Interviewer: The target is RNA polymerase sigma-70 factor from Bacteroidota, with this sequence: MVIPIHDCMLVQQLSQGDKKAFEVIYRKYWRPLLDTAWKRLKDRQNAEDLVQGVFISLWQKREQLQINNLEAYLRTAVRYKVLNHILRTKRTYEFFEPFYELFHEKDTPEAELIAKNIIELIQAYAATLPEKRREIFLLHIQSSLSTKEIAKTLGISPKTVQNQLGISLRGLRTQITPVIVCLIASHF

The starting minibinder has this sequence: MSLSEILRLLESGRIRAAGIVFAAFAAYLLSKLEEEEREEIKREIEEFMDEDEKEVFDFFTRIFWQ

The predicted pose of the binder on its target:
Amino acid sequence: MVIPIHDCMLVQQLSQGDKKAFEVIYRKYWRPLLDTAWKRLKDRQNAEDLVQGVFISLWQKREQLQINNLEAYLRTAVRYKVLNHILRTKRTYEFFEPFYELFHEKDTPEAELIAKNIIELIQAYAATLPEKRREIFLLHIQSSLSTKEIAKTLGISPKTVQNQLGISLRGLRTQITPVIVCLIASHF
Amino acid sequence: MSLSEILRLLESGRIRAAGIVFAAFAAYLLSKLEEEEREEIKREIEEFMDEDEKEVFDFFTRIFWQ
């Protein structure tokens, strides 16, 4: 395990444009990040390109970053790029490319607002549900209970649980999907 | 994990706001894939997550995946 205090000094020196600090960070994390990306992508050149992109972005954004845990930051950056790469081979890949900057920076006021709005929207939606439907909905989203387990807990038929849950989840998706789509659109 | 717990994680700084947005967005986009494919990708993404992030991601999968 790398000592966090040493990384803290490297990050501060990096933010000041210190190329030696960047080189130290690169040497320290290149192999671990490459191994992780390669295991998922199973294509060495794609994995190398992906990890190189993480370091290029780190250098480009060095003055703007407030990194508390360098390893966690770099792992999150790799996570985003792996997901984006996987989804580029699917019909939905265009939706992920513009989120690179959002996921690599320290929380911005915009990201904080979006995260809070998502949670508050779900809370507000739950509050609009009839009492029984709300109970089923909250048990589902806040626990790992199956529909059968919810039915047993509430003393009602599994068919009733499935029907009520289906209505509530479709309603939630109707409310939350425009927020997510707007988020995507605003970053294109 | 409850909605209040997610908010407390955010307010305390134990989870990044970007992590919550990523979890919601990933769960939404992966919902468009066949079940076997999205479960495979879920496992890959979770290798990069701490336990709090995994719980938040699972929360959003329960919304979008059924």
């Amino acid at each position: 395990m790398v000592i966090p205090i040493h990384d803290c000094m490297l990050v501060q020196q990096l933010s000041q444009g210190d190329k030696k600090a960047f080189e130290v960070i690169y040497r320290k994390y290149w192999r671990p990040l490459l191994d992780t990306a390669w295991k998922r992508l199973k294509d060495r050149q794609n994995a190398e390109d992906l990890v190189q992109g993480v370091f290029i972005s780190l250098w480009q954004k060095r003055e703007q970053l407030q990194i508390n845990n360098l390893e966690a930051y770099l792992r999150t950056a790799v996570r985003y790029k792996v997901l984006n790469h996987i989804l580029r081979t699917k019909r939905t890949y265009e939706f992920f490319e513009p989120f690179y900057e959002l996921f690599h920076e320290k929380d911005t006021p915009e990201a904080e607002l979006i995260a809070k709005n998502i949670i508050e929207l779900i809370q507000a939606y739950a509050a609009t549900l009839p009492e029984k439907r709300r109970e089923i909905f909250l048990l589902h989203i806040q626990s790992s209970l199956s529909t059968k387990e919810i039915a047993k807990t509430l003393g009602i038929s599994p068919k009733t649980v499935q029907n009520q849950l289906g209505i509530s989840l479709r309603g939630l998706r109707t409310q939350i999907t425009p927020v997510i789509v707007c988020l995507i659109a605003s970053h294109f | 994990m409850s909605l209040s717990e997610i908010l407390r994680l955010l307010e305390s700084g134990r989870i990044r706001a970007a992590g919550i947005v990523f979890a919601a967005f990933a769960a939404y986009l992966l919902s468009k894939l066949e079940e076997e494919e999205r479960e495979e990708i879920k496992r890959e993404i979770e290798e990069f997550m701490d336990e709090d992030e995994k719980e938040v991601f699972d929360f959003f999968t329960r919304i979008f995946w059924q």

Designer: All structures and substitution effects here are inferred from computational predictions, not measured.

Interviewer: What does I63F do, in the binder's fourth helix?

Designer: It is predicted to be very damaging. In the starting design, I63 rests against target L172, and its backbone hydrogen bonds to target R173. With phenylalanine, the model cannot place the binder reliably, so the new contacts are unknown. The ring may be too bulky for the space isoleucine fills.

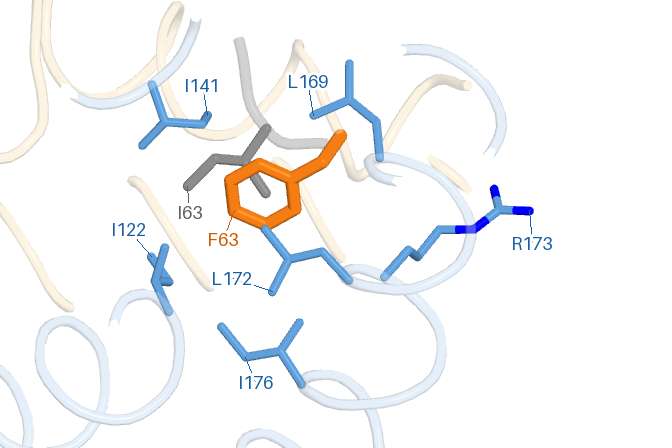
Binder I63F near target L172, R173 and I176, with the old side chain gray, the new one orange and target residues blue. Only one of the repeated predictions is pictured each time, with dashes for its possible hydrogen bonds; only those that persist from model to model count as bonds in the text.

Interviewer: And I63Y?

Designer: Predicted binding is again greatly reduced from the start. No dependable arrangement emerges to show what becomes of the contact with target L172. Tyrosine adds a hydroxyl to the same ring and plausibly shares the problem of shape.

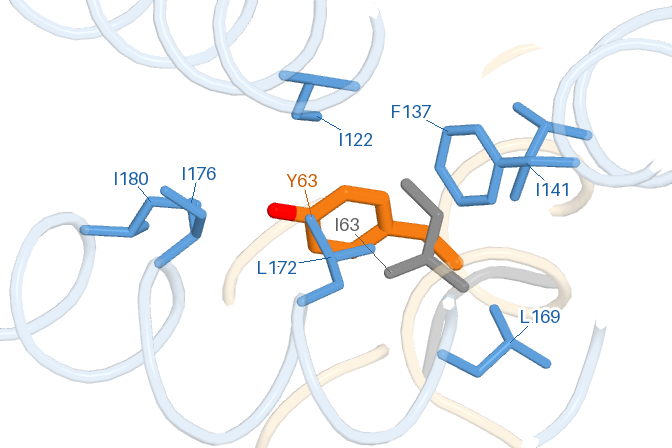
Binder I63Y with target F137, L169, L172 and I176.

Interviewer: What about a negative charge there, I63E?

Designer: That design is far less likely to bind than the start, by the model. Glutamate keeps the backbone bond to target R173, touches target H140 and I141, and hydrogen bonds to H140, but gives up target L172. Contacts around the binder's N-terminus also rearrange. A new polar bond apparently cannot replace the hydrophobic fit.

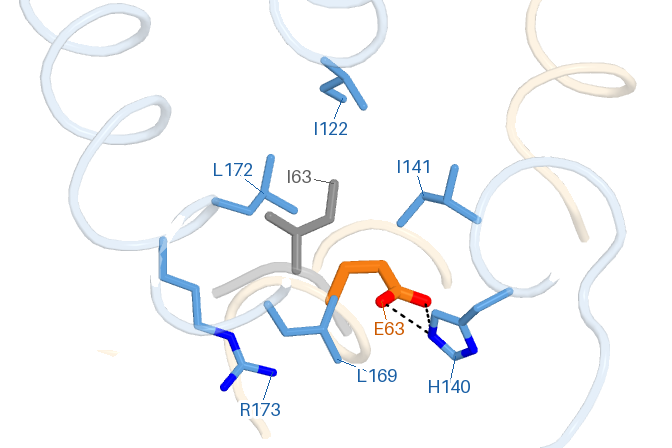
Binder I63E with target H140, I141, L172 and R173.

Interviewer: How does L3N fare, in the binder's first helix?

Designer: It is predicted to be tolerated, without displacing the start as the best design so far. Like leucine, asparagine lies against target I119, I122 and Q123, although the backbone hydrogen bond to target Q142 disappears. The position may be exposed enough to accept a polar group of similar size.

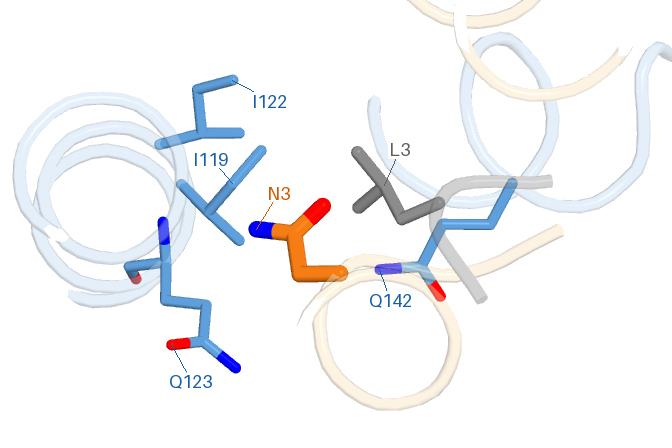
Binder L3N with target I119, I122, Q123 and Q142.

Interviewer: What happens with L30F, in the binder's second helix?

Designer: It is expected to reduce affinity. Leucine only grazes target L87, whereas phenylalanine sits against target L87 and F96, and binder F22 also reaches F96. These added contacts don't explain the decline, but they show that more packing need not mean a better design.

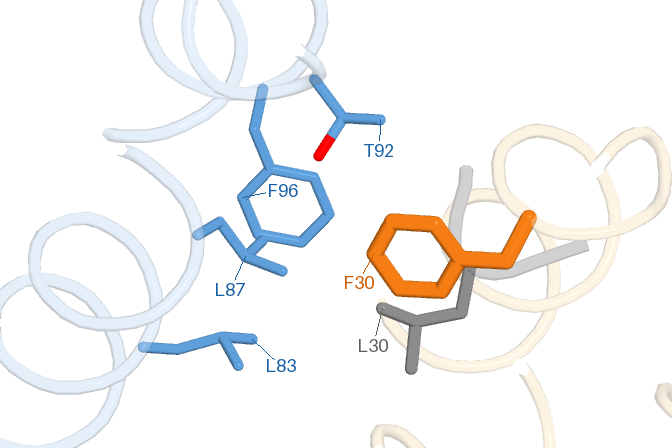
Binder L30F with target L83, L87, T92 and F96.

Interviewer: And Y28D, in the same helix?

Designer: That is expected to hurt badly. The tyrosine lies against target T177 and I180. Aspartate keeps T177 and hydrogen bonds to it, but loses I180, while binder I6 loses target I119. A short, charged side chain is probably a poor cover for this largely nonpolar stretch of target helix.

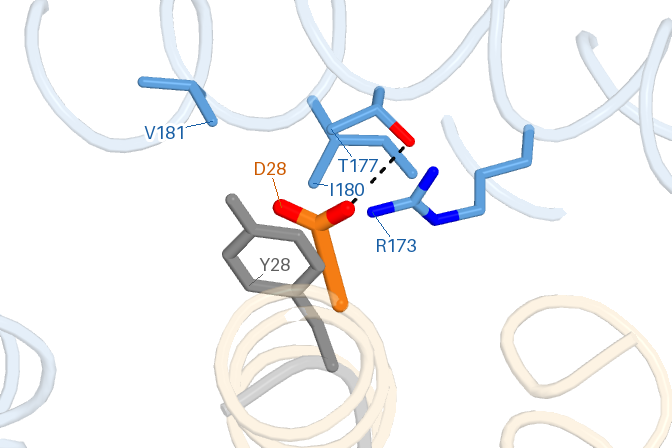
Binder Y28D with target R173, T177, I180 and V181.

Interviewer: What does M1Y do at the binder's N-terminus?

Designer: Predicted binding is essentially unchanged, so methionine stays. Either residue forms a hydrogen bond with target Q142 from backbone to backbone, which likely explains why the side chain matters little.

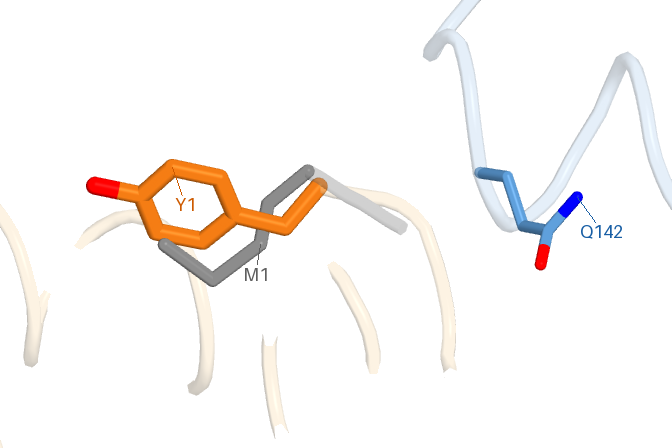
Binder M1Y beside target Q142.

Interviewer: Back in the binder's fourth helix, what about a positive charge, I63K?

Designer: It is predicted to be severely damaging. The binder's placement becomes too uncertain to say what replaces the contact with target L172. With both charges and two aromatic rings disfavored, I infer that this site prefers a compact aliphatic side chain.

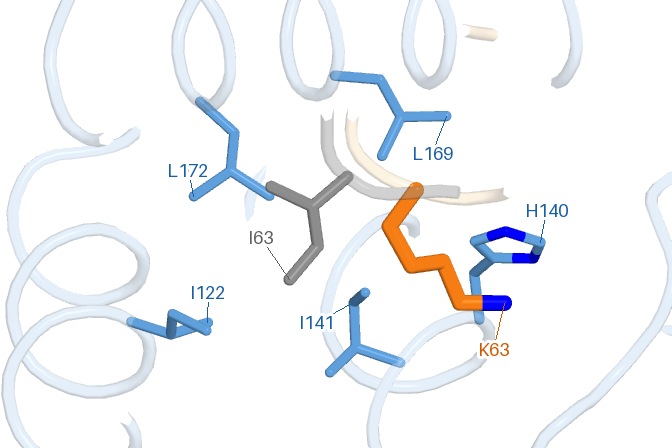
Binder I63K with target H140, I141, L169 and L172.

Interviewer: How does the binder respond to L30D?

Designer: Predicted binding is sharply reduced. The binder shifts on the target, and the light touch on target L87 gives way to an equally faint one on target R173. Binder L3 and A17 lose their backbone hydrogen bonds to target Q142 and D107, respectively. Aspartate favors helices much less than leucine does, so it may disturb the binder's own structure.

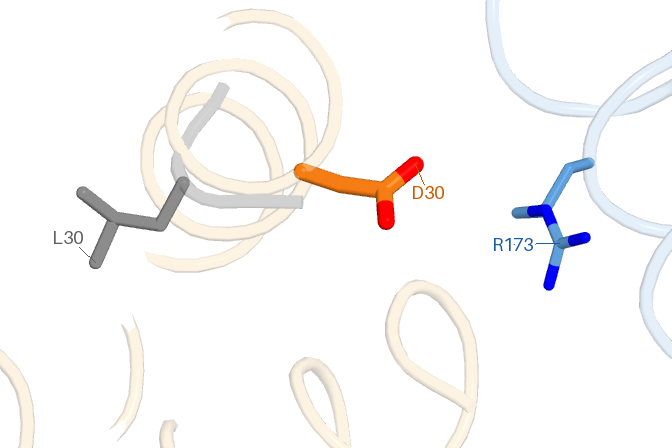
Binder L30D near target R173, with the old binder laid onto the new pose.

Interviewer: And its neutral counterpart, L30N?

Designer: By the model, this design is also much less likely to bind. It yields no trustworthy complex from which to read contacts. Since asparagine is uncharged, charge alone cannot account for the pattern. Leucine hardly meets the target, yet all three replacements fare worse, the polar ones most, which suggests that its size and hydrophobicity support the binder's fold.

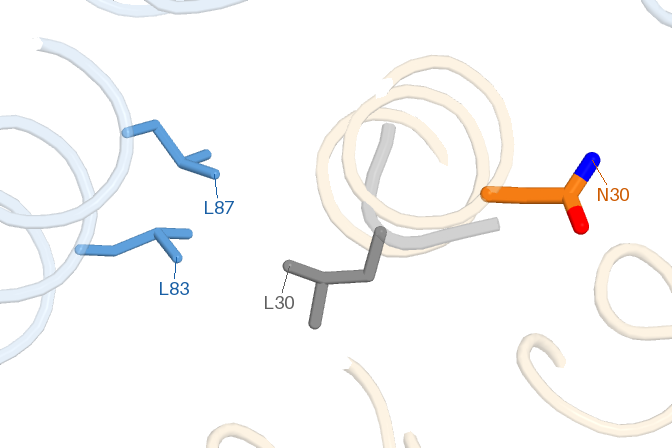
Binder L30N near target L83 and L87, with the variant laid onto the earlier design's pose.

Interviewer: What about A17P, where the binder's second helix begins?

Designer: It is predicted to be advantageous, making this the best design so far. Alanine touches target D107, A111 and E112, with a backbone hydrogen bond to D107. Proline, which has no backbone amide hydrogen, loses that bond but keeps A111 and E112. Elsewhere, binder L10 gains target A115, and binder V21 gains target L183. Proline often suits a helix's first turn, and its rigidity may help position this one.

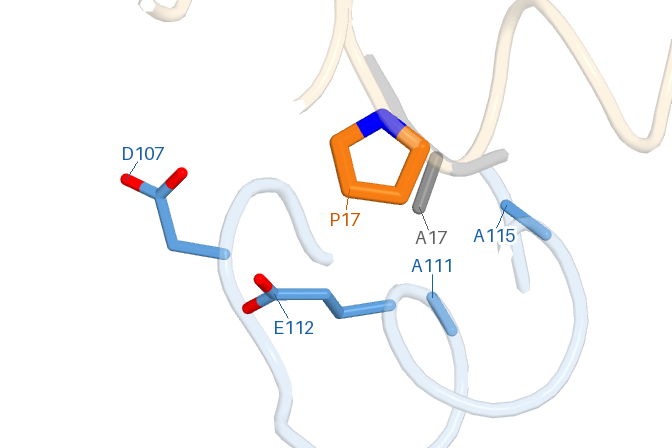
Binder A17P with target D107, A111, E112 and A115.

Interviewer: With A17P carried forward, what does the neighboring substitution A18Y do?

Designer: It is expected to reduce affinity greatly. Alanine only brushes target F103 in the best design so far. Tyrosine reaches target Y80, F103 and K106 and makes a backbone hydrogen bond to target D107, but binder F25 loses target F96. The large ring may keep the rest of the helix from seating well.

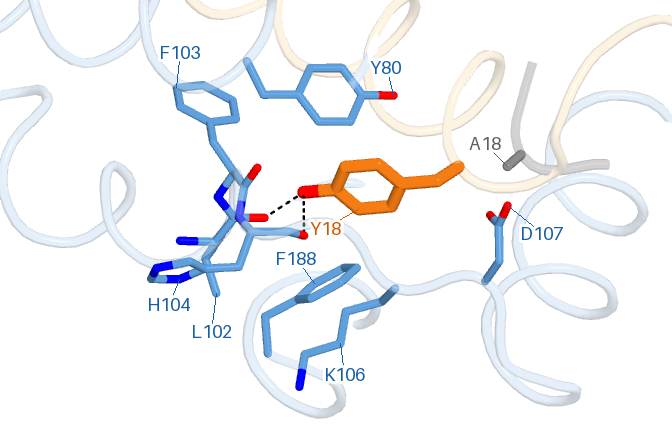
Binder A18Y with target Y80, F103, K106 and D107.

Interviewer: And I6R, in the binder's first helix?

Designer: Predicted binding falls far below that of the A17P design. Isoleucine leans on target I119, while arginine finds no consistent partner on the target. Binder L3 also loses target I119 and its bond to Q142, and binder L10 loses target A115. A long, charged side chain seems to loosen this helix's hydrophobic face.

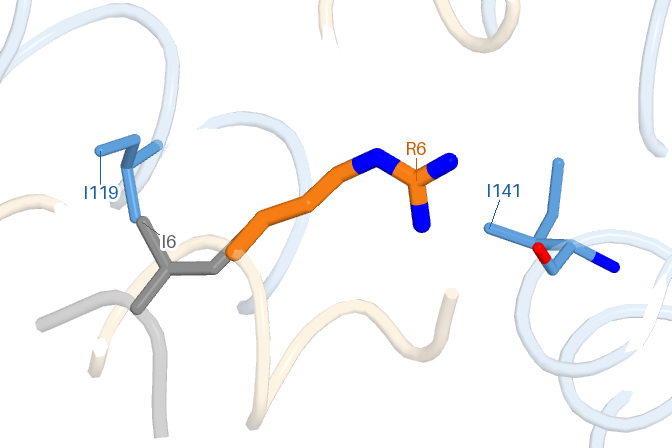
Binder I6R with target I119 and I141.

Interviewer: What comes of Y28W in the binder's second helix?

Designer: It is predicted to be tolerated, and is not carried forward. Tryptophan retains target T177 and I180 and extends to V181 and I184, with no evident benefit. Set beside the aspartate result, this suggests that an aromatic ring suits the patch and that tyrosine is already large enough.

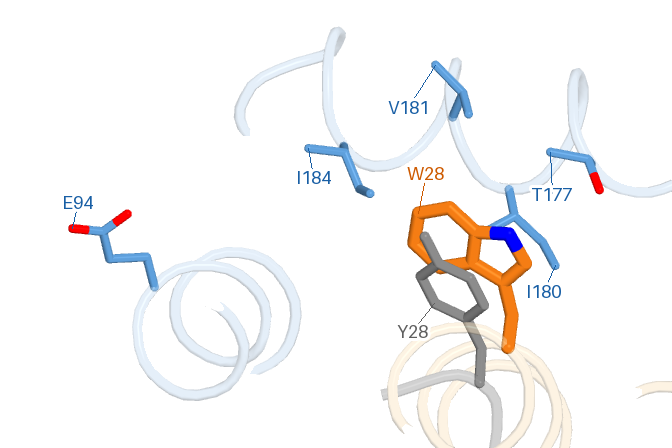
Binder Y28W with target T177, I180, V181 and I184.

Interviewer: How about F48R, in the binder's third helix?

Designer: Predicted binding is about unchanged, so phenylalanine stays. It contacts target T36 and R79, whereas arginine meets target Y100. Other contacts reshuffle: binder F22 trades target Y80 and L83 for Y100, and binder L29 picks up L83. The gains and losses may roughly cancel.

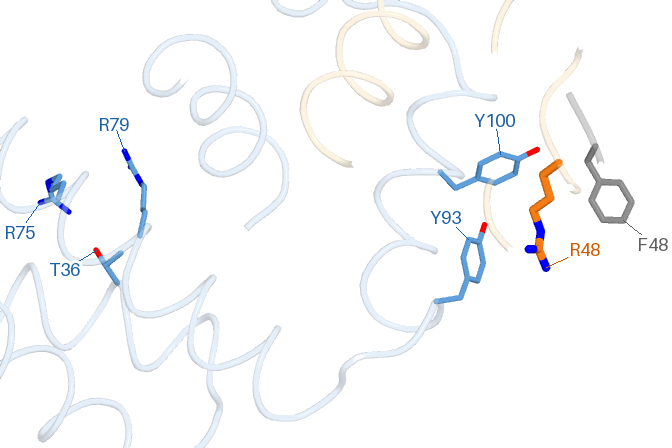
Binder F48R with target T36, R79 and Y100.

Interviewer: And V21L, in the binder's second helix?

Designer: That is expected to enhance affinity over A17P alone, and it is kept. Valine contacts target F103, I114, A115 and L183. Leucine holds the first three and reaches target A111 in place of L183, while binder F22 loses target F103. Leucine's longer reach may fit this hydrophobic patch better, and its stronger preference for helices could contribute.

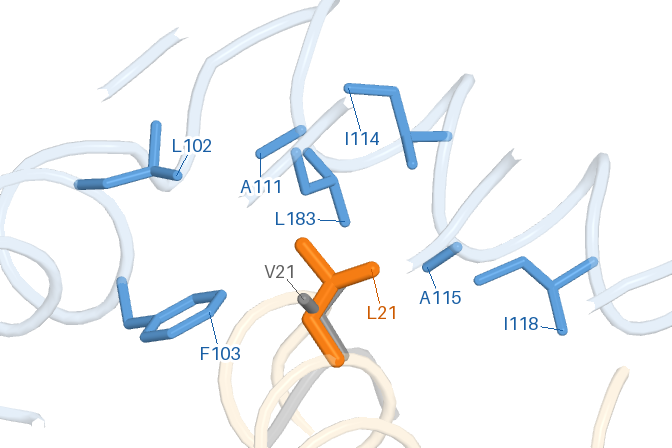
Binder V21L with target F103, A111, I114, A115 and L183.

Interviewer: Which design is best overall?

Designer: The one carrying A17P and V21L, whose predicted binding is greatly improved over the start and whose interface is modelled with confidence: MSLSEILRLLESGRIRPAGILFAAFAAYLLSKLEEEEREEIKREIEEFMDEDEKEVFDFFTRIFWQ

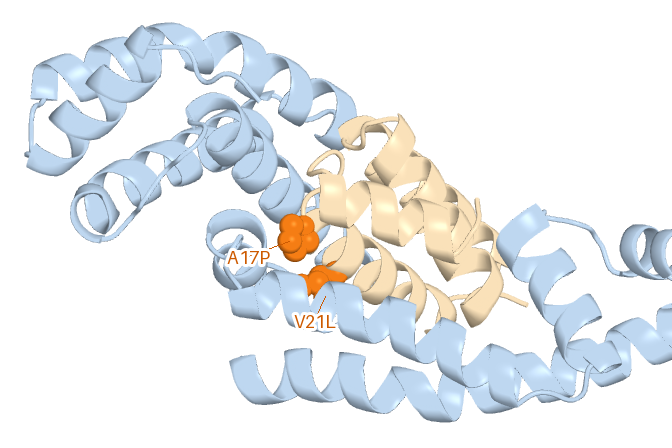
The whole final complex, with the target pale blue, the binder pale orange and the side chains changed by A17P and V21L as orange spheres.

Interviewer: So what does this target want from a binder?

Designer: The predictions favor a broad hydrophobic face with carefully sized side chains. On the binder, that means isoleucine at 63 against target L172, isoleucine at 6 against target I119, leucine at 21 among target F103, I114 and A115, and an aromatic at 28 over target T177 and I180. They also favor proline at 17, a small residue at 18 and leucine at 30, perhaps for how these shape and seat the second helix.

Binder F22, F25, F59, F60 and F64 supply further nonpolar contacts, and binder R16, E37, E47 and E53 form salt bridges with target D107, K90, R40 and R79, respectively, though no substitution tests them. Binder positions 1, 3 and 48 each tolerate the one change tried. The predictions argue against the charged replacements at 6, 28, 30 and 63, asparagine at 30, and aromatic rings at 18, 30 and 63, even where a ring adds contacts.